# Mutating a minibinder against a Planctomycetota nickel uptake protein

Our target is the nickel uptake substrate-specific transmembrane region from Planctomycetota.

Target sequence: MDSNFRVTQGIALTLGTGLLVGSLGCDSSPPLAPVQGVVTYNGEPLEFGYVMFQPPKGQPAQGQIAADGTFTLATEGHGPGAFLGQHRVSVYCYEGHRPGAVDPNNPNQSLGASLIPPGYSRGGMSGLSAEVTTEGLSDFAIELSSRGPGR

Starting binder: MFKMLGAYYDEETDTTTLYFVNPKTKQFAAIEIKGDDIKYYPYNDPKFVDNEKAKKKIEKVLKQ

A model of the two together, with the target as the first chain:
Amino acid sequence: MDSNFRVTQGIALTLGTGLLVGSLGCDSSPPLAPVQGVVTYNGEPLEFGYVMFQPPKGQPAQGQIAADGTFTLATEGHGPGAFLGQHRVSVYCYEGHRPGAVDPNNPNQSLGASLIPPGYSRGGMSGLSAEVTTEGLSDFAIELSSRGPGR
Amino acid sequence: MFKMLGAYYDEETDTTTLYFVNPKTKQFAAIEIKGDDIKYYPYNDPKFVDNEKAKKKIEKVLKQ
Repeated sequence: MDSNFRVTQGIALTLGTGLLVGSLGCDSSPPLAPVQGVVTYNGEPLEFGYVMFQPPKGQPAQGQIAADGTFTLATEGHGPGAFLGQHRVSVYCYEGHRPGAVDPNNPNQSLGASLIPPGYSRGGMSGLSAEVTTEGLSDFAIELSSRGPGR
Repeated sequence: MFKMLGAYYDEETDTTTLYFVNPKTKQFAAIEIKGDDIKYYPYNDPKFVDNEKAKKKIEKVLKQ
């Protein structure tokens, strides 16, 4: 049990009393831990796309995949890292994610097709999961195959 | 190219939505995930144009 609450109340030599007028700290945000890793596709770095870690409850963490396959996660509204606990992992790599993928003459351009087997974008079917502890994840390897998830 | 704005989990519907925007074309798209079901919402789908929180986030990115 790790409680990092800085609560110095109750020690008050105070004359104060059962009246709870003191201020409470605002440090009760859920803990995050850093998560970094690498994505490969058929043994080669996946050069663009996004990784998502979805906890059973709570906001997912996500990160952009760099040209060398590396990624670093952040959780929207909470900062760098991912919540502690078990996560379903998914990867998204669509044609529209490719650097330089622009058609300024098409006002209805979509993301296009998935460049990896679409099962990897479904957390329950991706075959990918991770547990995030207070130590975080610094070398998390995501190995994708053109054969698809699960085997 | 489309860049991810963020991923947001809604506890009431148990749904996660990934939002993407192309800052050059001003287009956006979304992927909605509920359990093992995934739905792709193409460019400017009315469901996400009318979502006030998503709309504000997209507008903020596109004004940069």

Every structure and binding effect we discuss is computed, and none is measured.

1. We begin with Y43L in the binder, which is predicted to boost binding. The tyrosine, in a loop, rests against target P107 and N108, whereas leucine sits against target S110. Binder Q27 loses its packing with target P107, but binder Y40 and P42 gain hydrogen bonds to the backbone of target G112 and L111, respectively. The smaller side chain may let the two loops settle together. This mutant becomes our working design.

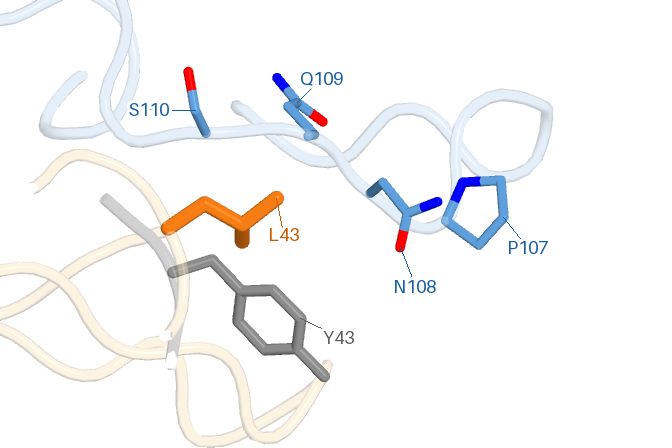
Y43L beside target P107 through S110, with the old side chain in gray, the new one in orange and target residues in blue. In every panel, a dashed line is a polar contact in that particular model; the discussion ignores those that don't recur across predictions.

2. Next comes L43A/N44G, and the pair is predicted to diminish binding. Alanine still reaches target S110, and binder position 44 has no lasting contact either way. Alanine offers less nonpolar surface and glycine can loosen a loop, so either could be responsible. We keep the working design.

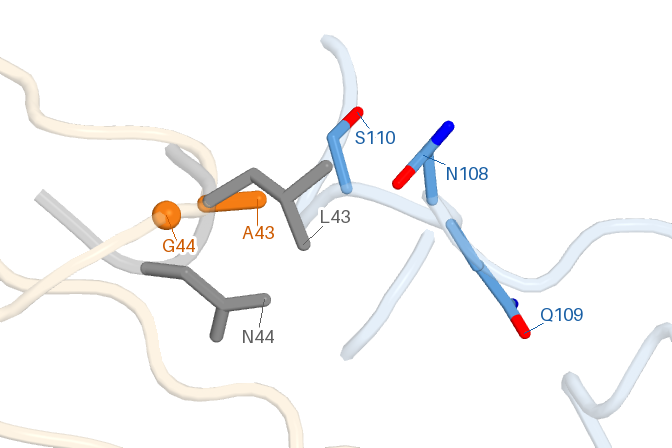
L43A/N44G with target N108, Q109 and S110.

3. L18T is predicted to diminish binding sharply. On the binder's second strand, L18 nestles against target M52 and Y92; with threonine, the binder cannot be placed reliably on the target. A short, polar side chain is plausibly a poor partner for methionine and an aromatic ring. Leucine stays.

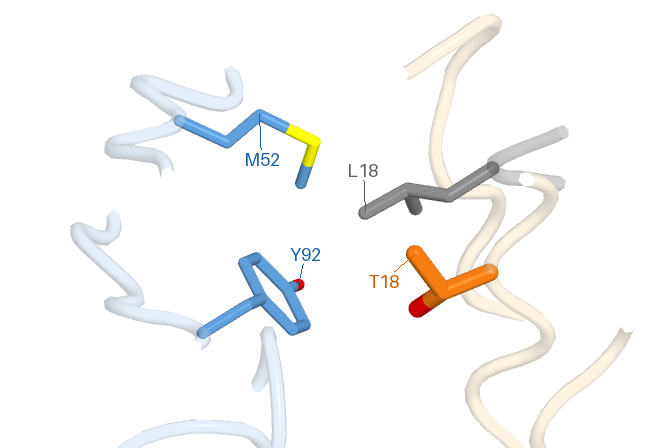
L18T next to target M52 and Y92.

4. With F20Y/K24R, the prediction is greatly diminished binding. Binder F20 lies among target Y50, H97 and L111, while binder K24 has no regular partner. The mutant gives no dependable complex to inspect. We might suspect that the extra hydroxyl fits badly at position 20, but we cannot separate the two mutations, and we drop both.

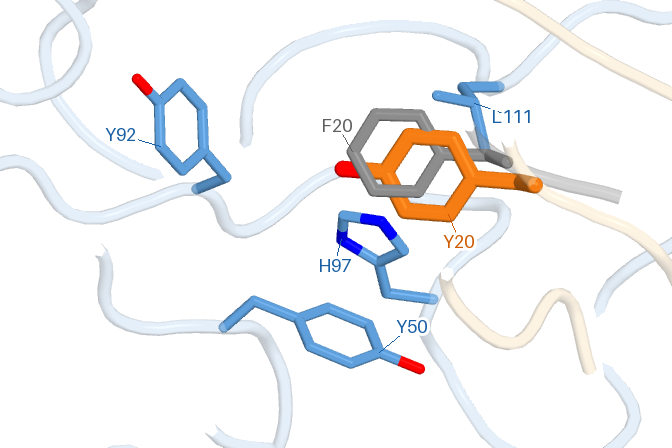
F20Y among target Y50, Y92, H97 and L111.

5. Now take L18F/L43M, which is predicted to diminish binding. Phenylalanine keeps target M52 and Y92 and also reaches Q62. Methionine, however, lets go of target S110, and the hydrogen bonds from binder Y40 and P42 to that target loop disappear. Those losses may outweigh the added packing, so the working design stands.

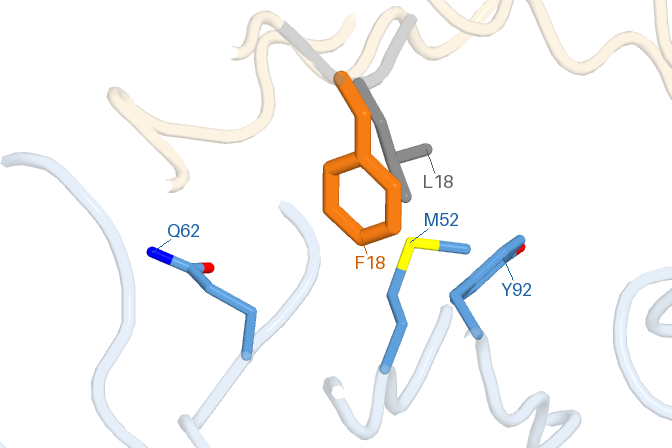
L18F with target M52, Q62 and Y92.

6. I31V/Y40N is predicted to diminish binding by a wide margin. These residues occupy neighboring binder strands: I31 meets target Y92 and Y94, while Y40 covers target Y94 and L111 and hydrogen-bonds to the G112 backbone. No trustworthy arrangement emerges for the mutant. Shrinking both side chains probably strips too much from one shared patch, and we keep neither.

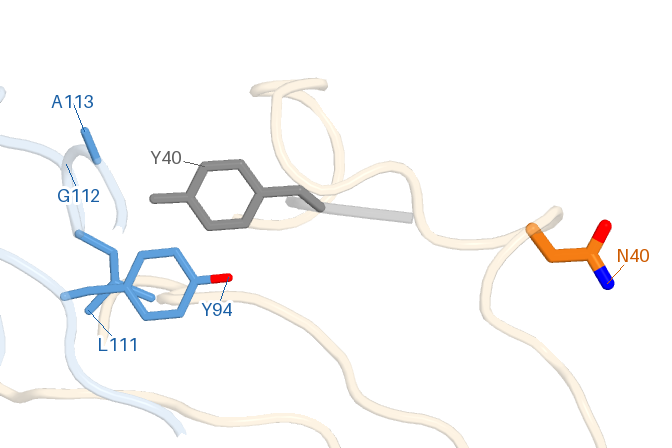
Y40N laid onto the earlier design's pose, near target Y94, L111, G112 and A113.

7. For F2W/I33Q, predicted binding is essentially unchanged. Tryptophan preserves the contacts with target G96, S110 and L111. On the third strand, glutamine exchanges packing against target Y92 for hydrogen bonds to Y92 and the backbone of target S121 and G123. Meanwhile, binder Y40 loses its hold on target Y94 and G112. Gains and losses may cancel, and the working design stays as it is.

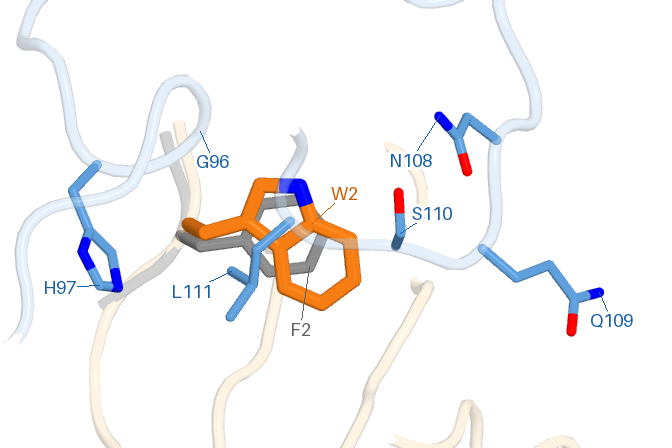
F2W beside target G96, H97 and N108 through L111.

8. The combination I33Q/I38F is predicted to boost binding. Glutamine again bonds to target Y92, S121 and G123, suggesting that an amide suits this polar spot. On the fourth strand, isoleucine touches target R122, and the broader phenylalanine spans both S121 and R122. Binder A7 also gains a backbone hydrogen bond to target Q59. We cannot credit either mutation alone, and both enter the working design.

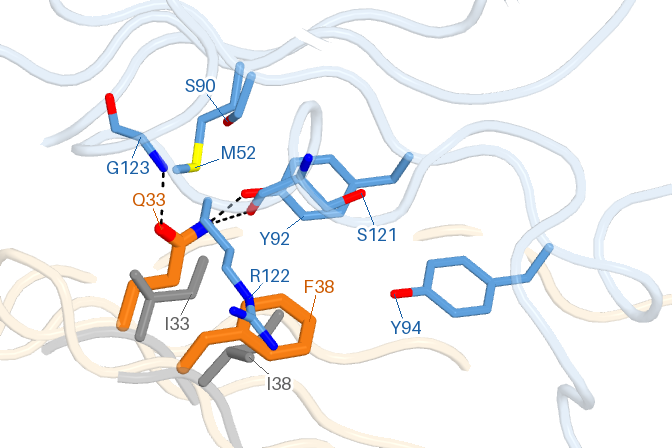
I33Q/I38F with target residues including Y92, S121, R122 and G123.

9. T16S/Y40H is predicted to diminish binding. Serine, on the second strand, retains the hydrogen bond to target Q54 but lacks threonine's methyl group and loses target M52 and P60. Histidine keeps target Y94 while giving up L111 and G112, and binder P42 loses its backbone bond. Both smaller residues seem to do only part of the job, so we set them aside.

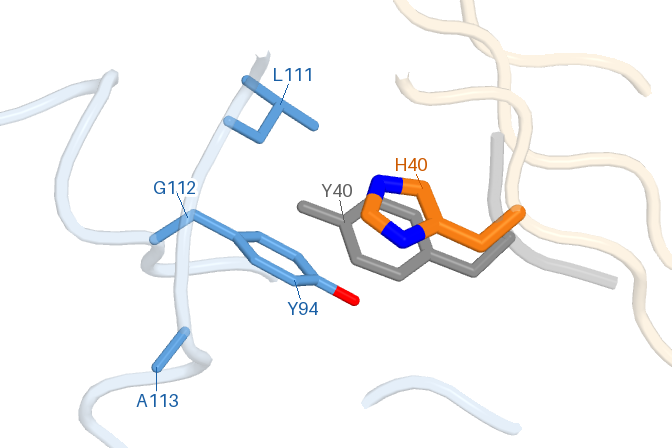
Y40H near target Y94, L111, G112 and A113.

10. Turning to K24Q/T25I, we find a predicted boost in binding. This binder loop initially has little to do with the target, with T25 just grazing target P107. Afterward, Q24 brushes target V102 and I25 rests against target Q109. The added packing at the rim is a plausible explanation, though removing lysine's charge could also matter. We carry both forward.

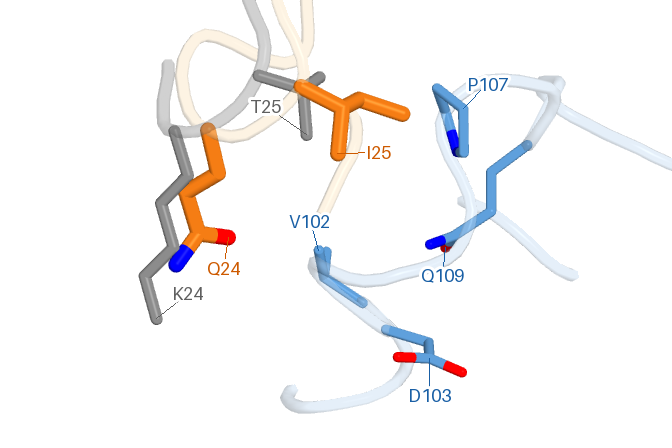
K24Q/T25I alongside target V102, D103, P107 and Q109.

11. Predicted binding diminishes with Y40D/P42S. Aspartate only skims target Y94, L111 and G112, where tyrosine supplies packing and a hydrogen bond. The backbone bond from binder position 42 to target L111 also goes, as does the contact of binder L43 with target S110. Proline's rigidity may help hold this stretch in place. We retain the tyrosine and proline.

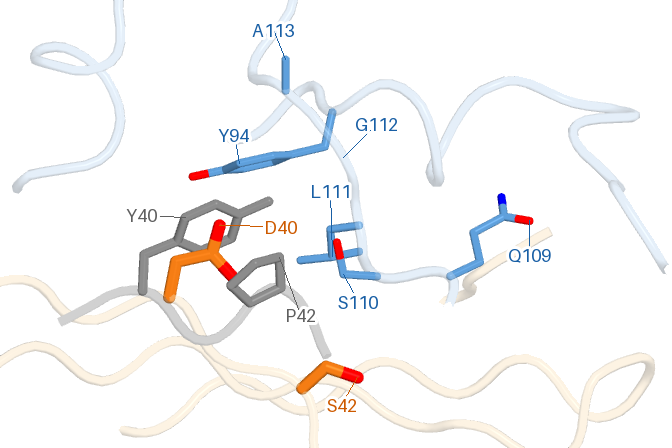
Y40D/P42S with target Y94 and Q109 through A113.

12. F20Q/Y40H is predicted to diminish binding severely. Glutamine keeps target L111 and hydrogen-bonds to H97, but loses Y50, while histidine hardly reaches target L111. Binder A29, I31 and P42 lose contacts too. A new hydrogen bond apparently cannot repay so much lost packing, and we leave this mutant behind.

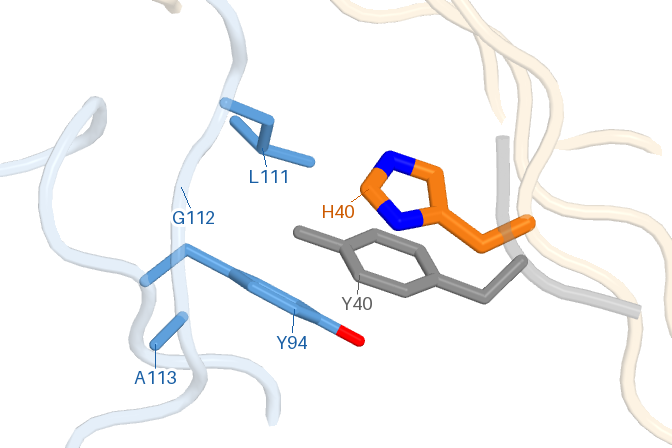
Y40H shown against target Y94 and L111 through A113.

13. Consider I31L/D36E: it is predicted to diminish binding. Leucine still meets target Y92 and Y94. The longer glutamate, though, loses the salt bridge that binder D36 makes from its loop to target R88, and binder Q33 loses its bonds to target Y92 and S121. Even conservative mutations can apparently upset the geometry of a polar network. Neither is kept.

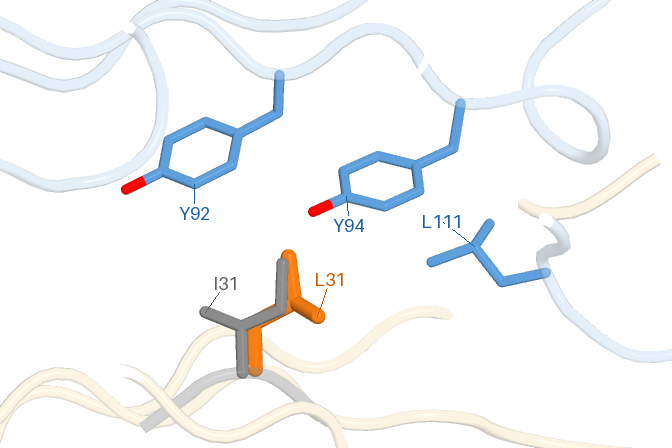
I31L beside target Y92, Y94 and L111.

14. M4R is predicted to diminish binding drastically. Yet arginine, on the first strand, keeps methionine's backbone hydrogen bond to target Y50 and its packing with Y50 and Q62. The contacts do not explain the result. Partly burying a charge is one possible cost, and we stay with methionine.

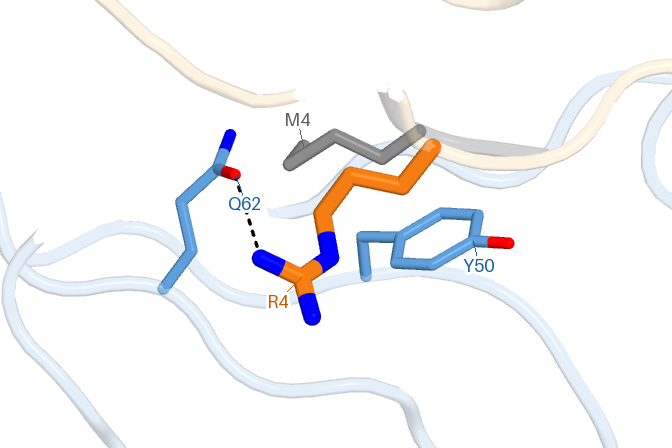
M4R next to target Y50 and Q62.

15. With L43T, binding is predicted to diminish. Both residues touch target S110, and binder Y40 even gains packing against target G112, so the contacts offer no clear cause. Leucine's particular size and nonpolar shape may suit this site, which would fit the other substitutions here. It remains in the working design.

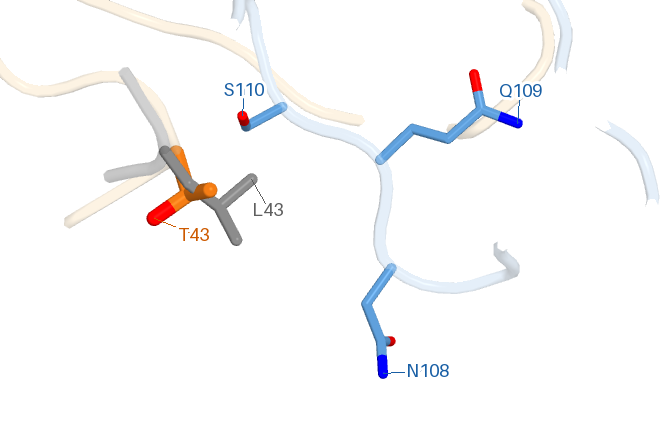
L43T with target N108, Q109 and S110.

16. The mutant F20G/D36K is predicted to diminish binding steeply. Glycine removes the ring that lies against target Y50, H97 and L111, and lysine puts a positive charge where aspartate pairs with target R88. Either could be damaging, but without a reliable model of the complex that remains an inference. We discard both.

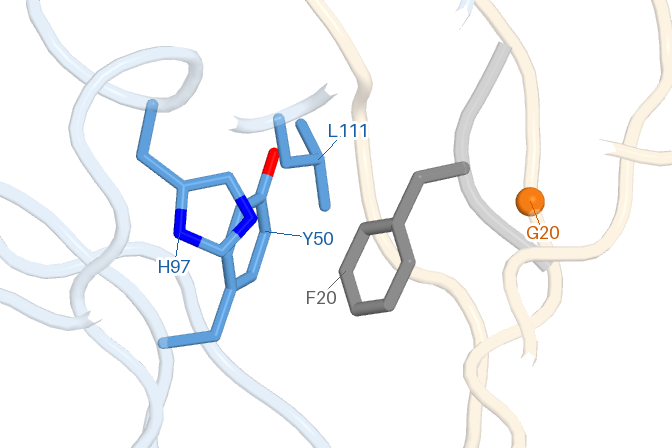
F20G among target Y50, H97 and L111.

17. On its own, F2W is predicted to diminish binding. Tryptophan keeps phenylalanine's contacts and adds a hydrogen bond to the backbone of target S110. However, binder Y40 loses target Y94 and its bond to G112, just as in mutant 7, and binder P42 loses its bond to target L111. The bulkier ring may disturb how that target loop sits on the binder. We keep phenylalanine.

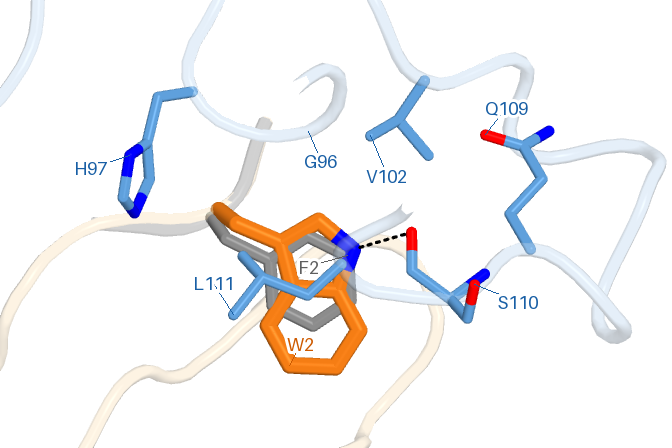
F2W near target G96, H97, V102 and Q109 through L111.

18. K3E/N44I is predicted to boost binding. Binder position 3 only grazes target Y50 before and after, and binder position 44 still has no consistent partner. Elsewhere, binder F2 gains packing with target Q109, and binder Y8 gains a hydrogen bond to target E76. The mutated residues' own contacts do not account for the gain, so the effect may be indirect. Both join the working design.

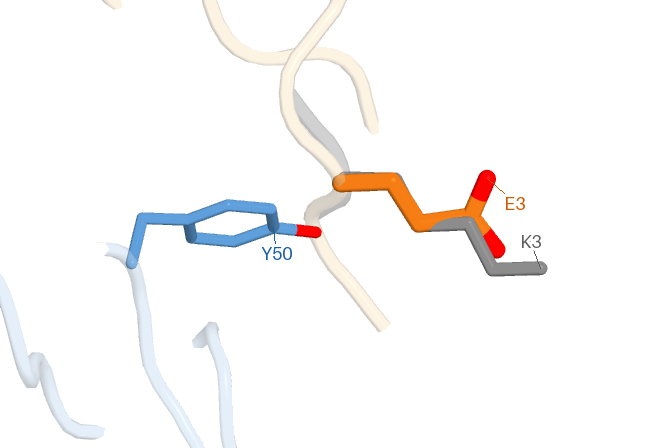
K3E beside target Y50.

That gives us the best design overall, K3E/K24Q/T25I/I33Q/I38F/Y43L/N44I, which is predicted to bind far better than the starting binder.

Final sequence: MFEMLGAYYDEETDTTTLYFVNPQIKQFAAIEQKGDDFKYYPLIDPKFVDNEKAKKKIEKVLKQ

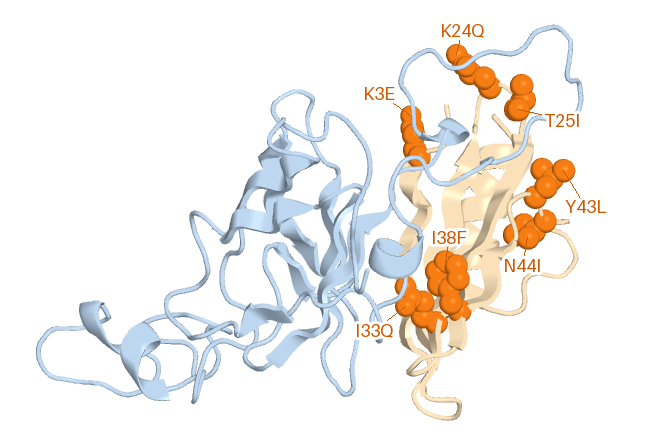
The whole final complex, with the target in pale blue, the binder in pale orange and side chains that differ from the start as orange spheres.

So what does this target want from a binder? The predictions favor a nonpolar center on the binder's sheet: M4 against target Y50 and Q62, L18 against target M52 and Y92, F20 among target Y50, H97 and L111, and I31 against target Y92 and Y94. They also favor a close fit to the target loop around L111. There, binder Y40 supplies both a ring and a hydrogen bond, binder P42 bonds backbone to backbone, and phenylalanine at binder position 2 and leucine at 43 rest against target S110.

Around that center, the favored binder has an amide at 33 for target Y92 and nearby backbone, an aromatic ring at 38 over target S121 and R122, aspartate at 36 facing target R88, threonine at 16 bonding to target Q54, and isoleucine at 25 beside target Q109. These preferences come from paired mutations, so each is less certain individually.

The predictions argue against putting charged or small polar side chains into the nonpolar center, shortening binder Y40, or enlarging binder F2. Above all, they favor weighing any new contact against what it disturbs, especially the hydrogen bonds to the backbone of target L111 and G112.